User: The patch to be covered here is a mixed one: greasy helix surface interrupted by acidic and basic side chains, so a binder has to bury the first without stranding the second. The target is a prophage protein from Enterobacteriaceae, possibly just one domain of it, and the binder is an 87-residue minibinder.
Target sequence: MPMKFDEILKQRDKYHADNMETMNINDYRAFLETGALIEKDRHGFVRCALSGEMLAVNPEQIDALIEFLKGIRD
Starting binder sequence: SELTDAELIVIVDSWGAHLTERFEKFVKKRSGRAARVARERFKNILRYLEMIKRNISKFTPRRVFILLTQTEKALERIMADAAAIDQ

Predicted structure:
Amino acid sequence: MPMKFDEILKQRDKYHADNMETMNINDYRAFLETGALIEKDRHGFVRCALSGEMLAVNPEQIDALIEFLKGIRD
Amino acid sequence: SELTDAELIVIVDSWGAHLTERFEKFVKKRSGRAARVARERFKNILRYLEMIKRNISKFTPRRVFILLTQTEKALERIMADAAAIDQ
Repeated sequence: MPMKFDEILKQRDKYHADNMETMNINDYRAFLETGALIEKDRHGFVRCALSGEMLAVNPEQIDALIEFLKGIRD
Repeated sequence: SELTDAELIVIVDSWGAHLTERFEKFVKKRSGRAARVARERFKNILRYLEMIKRNISKFTPRRVFILLTQTEKALERIMADAAAIDQ
């Protein structure tokens, strides 16, 4: 039942699944919607999904983060 | 043919077992402090793999492999940081 690791790597190579930079916007939206990049935990804290590090813990901090992101997109 | 959701679940479980084996071999060589920090961070990787499985129907195979690659990079970071603590 378990797949051997070298077989998993061959499957990964088949799909060219290497990084965020080649991700299309539909992939990126799917990751946002599922909490795969940023998640809100059971306490309402916004965290980096992979590391678990907190990014914002209340609405004021969330609003500040939103404004920061708006500022750097240009 | 394309991988099914059931096949992807098996892949995620096998990947997690592999990452766990790598991590346990590494962490038993660390000081108690470095090991404690690394183990807490590794729990987040395991939780992340569970998130992938819960959302498996929302991902294409390519998307699943992108996320698995991120977990490998995260493990490498955990190990590098733990080694730096021990010098």
How does the starting design handle that?

Model: With three helices. On helix 1, binder I11 and W15 cover target M3, F5 and I8. On helix 2, Y48 and M51 lie against target A36, while R47 pairs with target E39. Helix 3 carries the most: R62 and R63 both form salt bridges with target D27, F65 sits on Q11, R12 and Y15, L67 meets F31 and A36, and E72 pairs with R12. Every pose and ranking discussed here comes from structure prediction; nobody has measured binding. Below, edited positions are always the binder's, and the residues they touch are the target's unless stated.

User: The first variant makes four substitutions: V to I at position 10 on helix 1, which touches P2; N to S at 44 on helix 2, bonded to the backbone of S51; and, on helix 3, R to K at 63, which pairs with D27 and lies on A30 and F31, and L to R at 67, against F31 and A36. Does this bring about stronger binding than the parent's?

Model: No, predicted binding weakens greatly, and the parent stays. The model no longer settles on a reliable placement, so there are no new contacts to read. One likely contributor is R67, which brings a charge to the greasy surface of F31 and A36, but the four changes can't be separated.

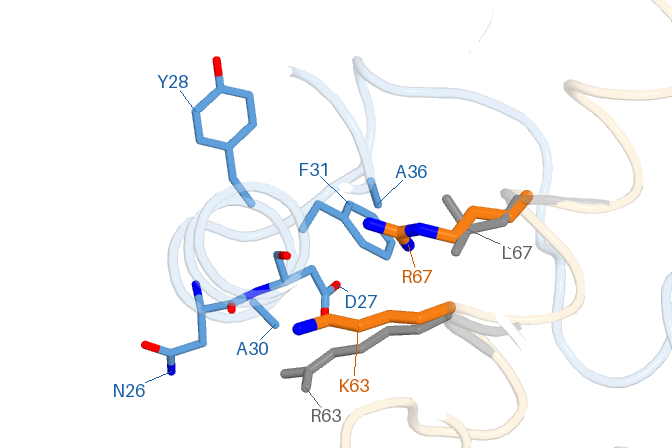
R63K and L67R laid onto the parent's pose, with the old side chains gray, the new ones orange and target residues including D27, F31 and A36 blue. The close-ups each come from a single predicted structure, whose polar contacts are dashed; the description keeps to bonds found in a majority of the models.

User: Next, I to Q at 11, which sits on M3 and I8; R to P at 62, which touches Y15, T22 and D27; R to I at 63, the other partner of D27; and E to D at 72, paired with R12. Does this variant stick better to the target?

Model: No, it is predicted to be much worse, and again no dependable pose emerges. Positions 62 and 63 together lose both positive charges facing D27, which probably hurts, though Q11 and D72 changed at the same time.

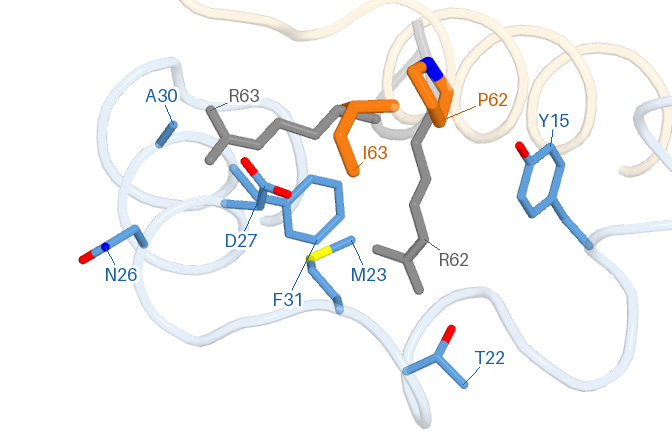
R62P and R63I beside target residues including Y15, T22, D27 and F31.

User: Can this set be regarded as beneficial: N to L at 44, Y to R at 48, R to L at 63 and T to V at 71? N44 bonds to the S51 backbone, Y48 bonds to the A36 backbone and covers A49 and L50, R63 pairs with D27, and T71 only grazes L50.

Model: No, the prediction is strongly detrimental. L63 still covers A30 and F31 and adds M23, and R48 keeps the bond to A36. But L44 hardly meets S51, V71 touches nothing steadily, and neighboring R62 loses its own salt bridge with D27. Leaving that acid without a salt bridge is a plausible cost; the set doesn't prove it.

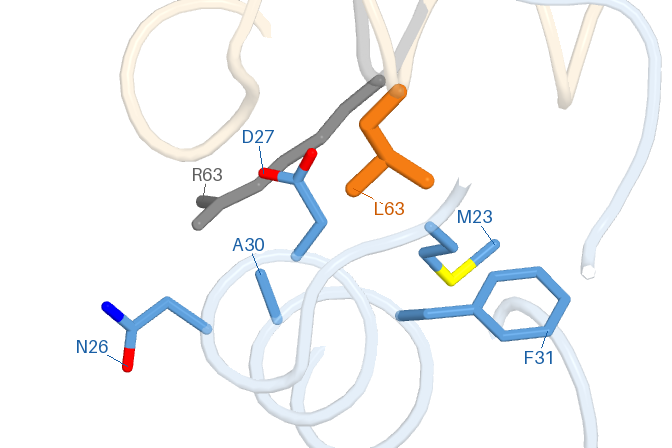
R63L beside target M23, N26, D27, A30 and F31.

User: Now E to Q at 2, in the loop before helix 1 and bonded to Y15; Y to F at 48, which removes the hydroxyl near A36; M to N at 51, which lies on A36; and F to L at 65, on Q11, R12 and Y15. Is binding stronger than the parent's?

Model: No, it is predicted to be far weaker. L65 keeps all three partners and F48 keeps its packing, though not its hydrogen bond. Q2 loses its bond to Y15, and N51 loses A36 altogether. A short polar side chain probably suits that spot less well than methionine, but the blame is shared.

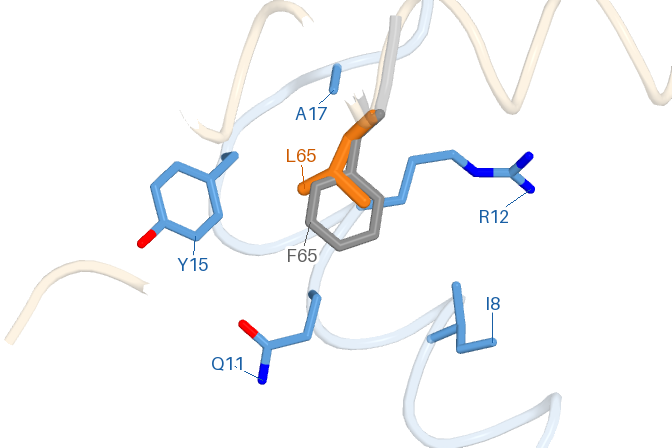
F65L beside target I8, Q11, R12, Y15 and A17.

User: A single substitution now: R to V at 62 on helix 3, where R lies on Y15, bonds to T22 and pairs with D27. Does it make the binder stick better?

Model: No, much worse by prediction, with no trustworthy pose left. With nothing else changed, the loss belongs to this position. Valine can neither pair with D27 nor hydrogen-bond to T22 through its side chain, which is the likely reason.

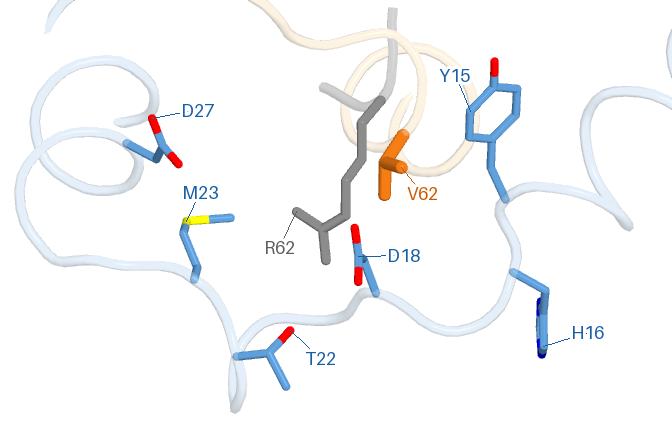
R62V beside target residues including Y15, T22 and D27.

User: What about E to P at 2, bonded to Y15; M to D at 51, on A36; F to I at 59, in the loop before helix 3 and against F31 and T34; and E to T at 72, paired with R12? Is that beneficial for engagement?

Model: No, it is predicted to be severely detrimental. P2 and I59 barely reach their old partners, T72 reaches nothing steadily, and D51 ends up near E39. Two negative charges side by side should repel, which may explain part of the loss.

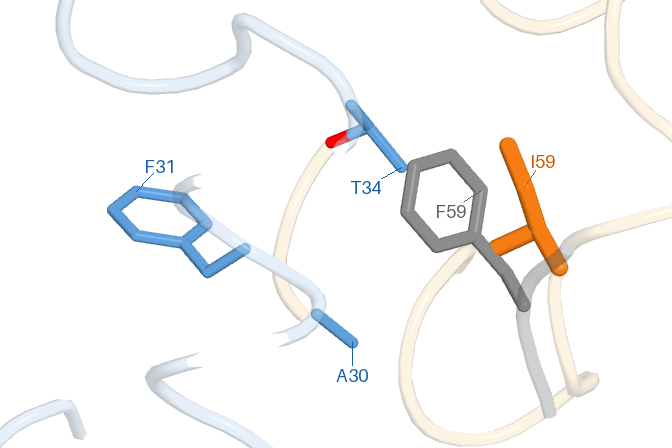
F59I beside target A30, F31 and T34.

User: Then K to A at 58, alone, near the end of helix 2, where the lysine lies along T34. Does binding become stronger?

Model: No; predicted binding roughly matches the parent's, so the lysine stays. A58 only grazes T34. The lysine's contact seems to be peripheral, since losing most of it costs little.

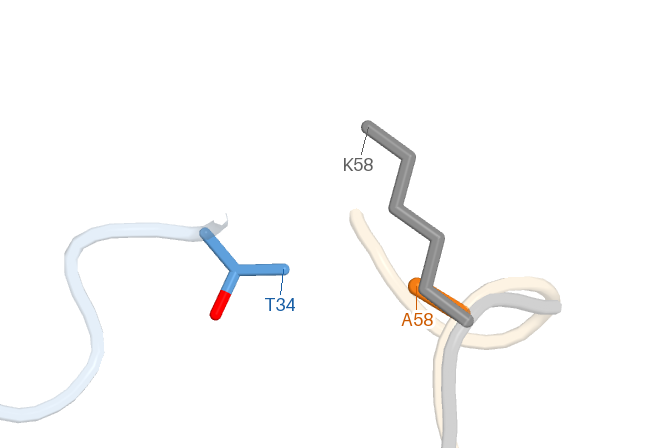
K58A beside target T34.

User: The next variant takes L to F at 3, which grazes Q11 and Y15; F to D at 65, on Q11, R12 and Y15; E to R at 72, paired with R12; and K to L at 73, which grazes D18. Does it improve the grip?

Model: No, it is predicted to be far worse, without a reliable pose. R72 would set a positive charge against the positive R12 where a salt bridge used to be. That is a likely contributor, alongside three other changes.

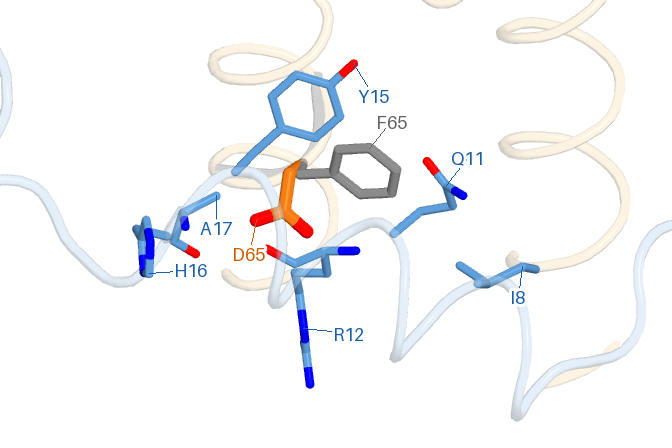
F65D laid onto the parent's pose, beside target residues including Q11, R12 and Y15.

User: Can these be regarded as beneficial: N to R at 44, bonded to the S51 backbone; I to M at 66, on A17 and F31; Q to M at 70, which grazes L50; and K to I at 73, which grazes D18?

Model: Yes, the prediction is better binding, and all four are carried into the new parent. R44 pairs with E39 and spreads over A49 to G52, although it also sits near the target's like-charged R47. M66 reaches D18, N19, M23 and F31, M70 covers F31 and L50, and I73 touches nothing steadily. Longer side chains at 44 and 66 probably help by reaching more of the target, but the gain belongs to the group.

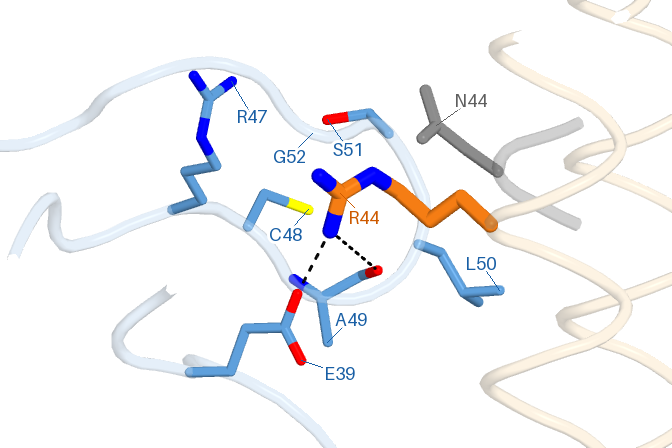
N44R beside target residues including E39, R47, L50 and S51.

User: Position 62 again: R to W, alone. In this parent the arginine lies on Y15, H16 and D18 and forms a salt bridge with D18. Is binding stronger than the parent's?

Model: No, predicted binding is far weaker. W62 only brushes Y15, D18 and D27, and the binder's R63 loses its contacts with D27 too. As with valine, the likely problem is a missing positive charge in an acidic neighborhood; a large ring doesn't replace it.

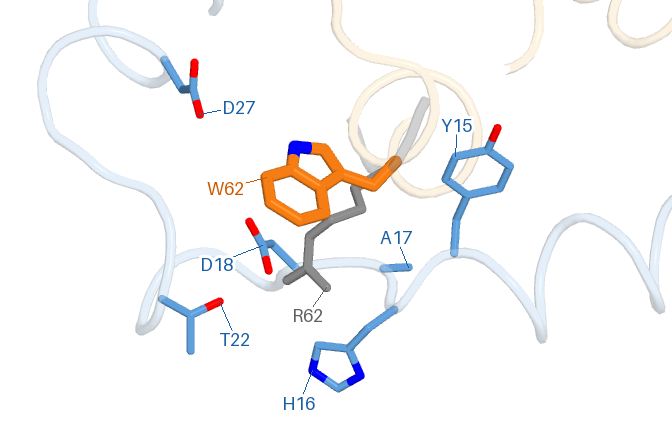
R62W beside target Y15, H16, A17, D18, T22 and D27.

User: And R to Q at 63, alone, one residue along helix 3? The arginine pairs with D18 and D27 and also touches M23. Does the change make the binder stick better?

Model: Yes, it is predicted to improve binding, and Q63 is carried forward. The glutamine hydrogen-bonds to D27 and lies on D27 and F31. A neutral polar side chain apparently satisfies this spot, perhaps because R62 still supplies positive charge nearby.

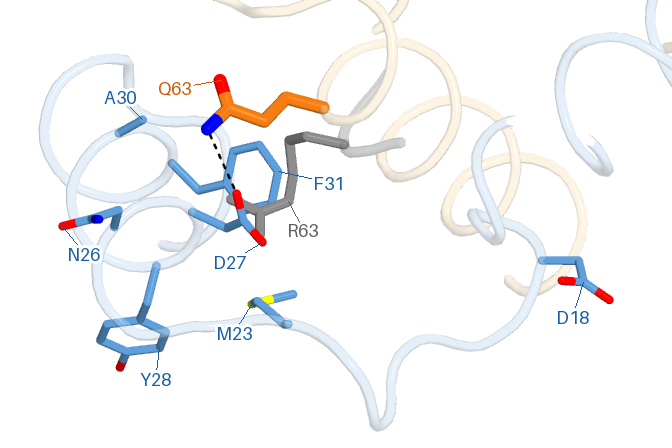
R63Q beside target residues including D18, M23, D27 and F31.

User: Now N to F at 55, on T34; F to Y at 59, on F31 and T34; L to W at 67, on F31; and I to F at 73, which grazes M20. Is this set beneficial?

Model: No, it is predicted to be detrimental, though less drastically than many of the others. F55 keeps T34, Y59 gains a hydrogen bond to T34, W67 adds A36, and F73 touches nothing steadily. Meanwhile R62 loses its salt bridge with D27 and Q63 its hydrogen bond there. The added bulk may disturb those neighbors, but no single change can be blamed.

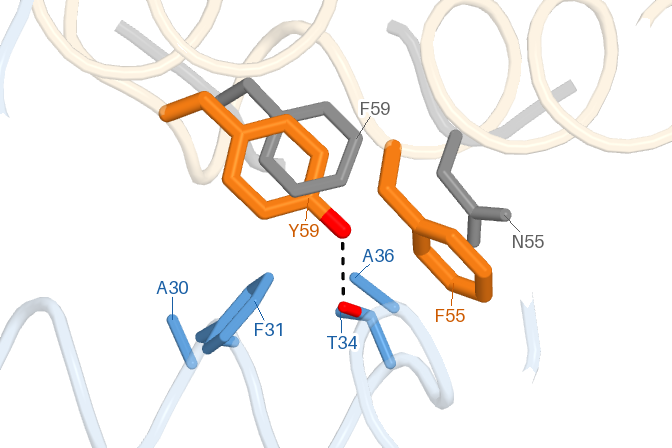
F59Y and N55F beside target A30, F31, T34 and A36.

User: Next come E to S at 2, which grazes Y15; V to A at 10, which grazes M1, P2 and M3; R to N at 44, which pairs with E39 and covers L50 to G52; and Y to M at 48, bonded to the A36 backbone and lying on A36, A49 and L50. Does stronger binding result?

Model: Yes, stronger binding is predicted, and all four are carried forward, which returns position 44 to its original asparagine. S2 and A10 touch nothing steadily, N44 bonds to target R47 and lies on L50, and M48 keeps A36 and L50. The contacts are fewer overall, so they don't explain the gain.

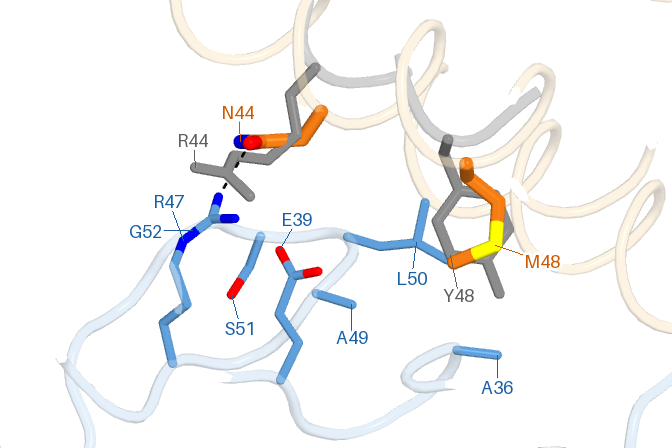
R44N and Y48M beside target residues including A36, E39, R47 and L50.

User: What of N to D at 44, bonded to R47; Q to Y at 63, bonded to D27; M to Y at 66, on M20, T22, M23 and F31; and L to F at 67, on F31? Does the binder hold on better?

Model: No, it is predicted to be much worse, and the pose can't be trusted. Three larger aromatic side chains arrive together on one stretch of helix 3, and crowding is a reasonable suspicion, though D44 changed as well.

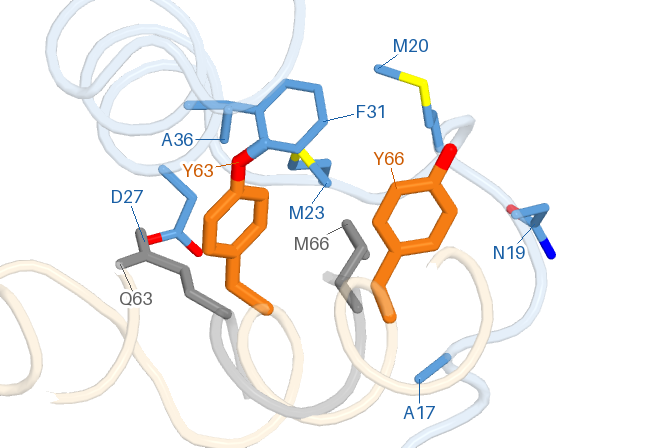
M66Y and Q63Y beside target residues including M20, M23, D27 and F31.

User: Can this one be regarded as beneficial: N to E at 44, bonded to R47; N to L at 55, which grazes T34; T to D at 69, bonded to R12 and the A17 backbone; and M to F at 70, on M20 and L50?

Model: No, it is predicted to be strongly detrimental. F70 gains F31 and L37, and D69 pairs with R12 but gives up A17, D18 and M20. E44 barely meets L50, and L55 meets nothing steadily. An acid at 69 is probably unwelcome near D18, but the set doesn't isolate it.

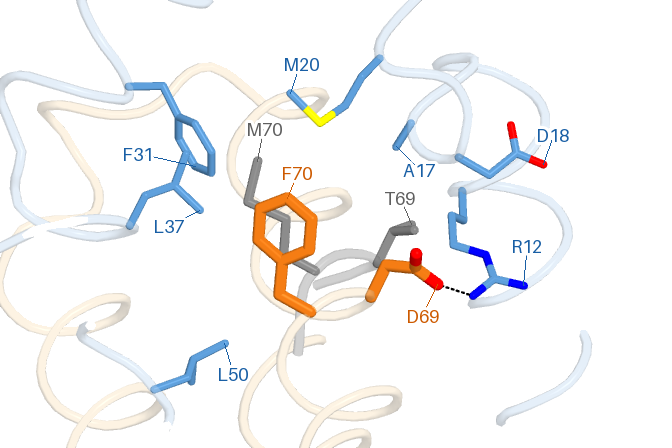
M70F and T69D beside target residues including R12, D18, F31 and L50.

User: Last, M to F at 66, alone, where the methionine touches M20, T22, M23 and F31. Is binding stronger than the parent's?

Model: No, predicted binding weakens. F66 still covers M20, M23 and F31 and adds A17 and D18, losing only T22, so the contacts don't explain the result. Methionine's flexibility may simply fit this uneven surface better than a rigid ring.

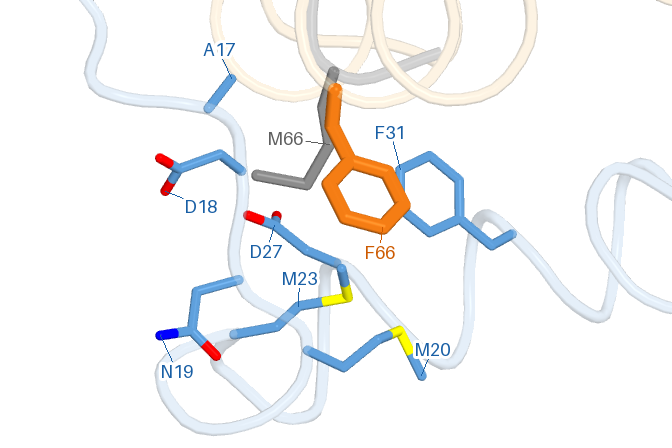
M66F beside target residues including A17, D18, M20, M23 and F31.

User: Which design finishes as the best, then?

Model: The parent that has S2, A10, N44 and M48, along with the earlier Q63, M66, M70 and I73. It is predicted to bind far better than the starting design.
Final binder sequence: SSLTDAELIAIVDSWGAHLTERFEKFVKKRSGRAARVARERFKNILRMLEMIKRNISKFTPRQVFMLLTMTEIALERIMADAAAIDQ

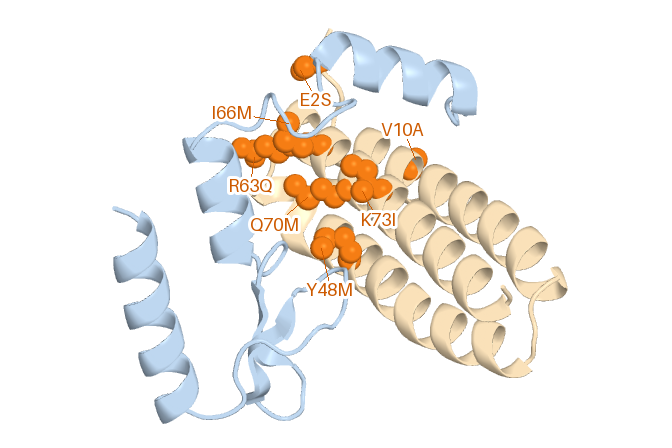
The whole final complex, with the target pale blue, the binder pale orange and the side chains that differ from the start shown as orange spheres.

User: What does this target want from a binder, then?

Model: The predictions favor a helix 3 that mixes charge, polarity and flexible grease. Position 62 is the clearest case: keep arginine near D27, since valine and tryptophan each fail there alone. At 63, glutamine alone beats arginine; lysine, isoleucine, leucine and tyrosine appear only in losing sets. At 66, methionine beats phenylalanine directly.

Other lessons are less certain because edits came together. Position 67 faces F31 and seems to want leucine, as arginine, tryptophan and phenylalanine all sit in losing sets. The same holds for phenylalanine at 65, threonine at 69 and glutamate at 72, opposite R12. On helix 2, a greasy residue at 51 looks safer than a polar or acidic one near A36 and E39, and methionine at 48 is acceptable. Position 44 stays unresolved, since arginine and asparagine each arrive in a winning set. I11, W15 and H18 cover the greasy end around F5 and I8, but W15 and H18 are never varied. Position 58 tolerates trimming.

What to avoid is removing the positive charge at 62, placing like charges together, and assuming that more contacts or bigger rings mean tighter predicted binding.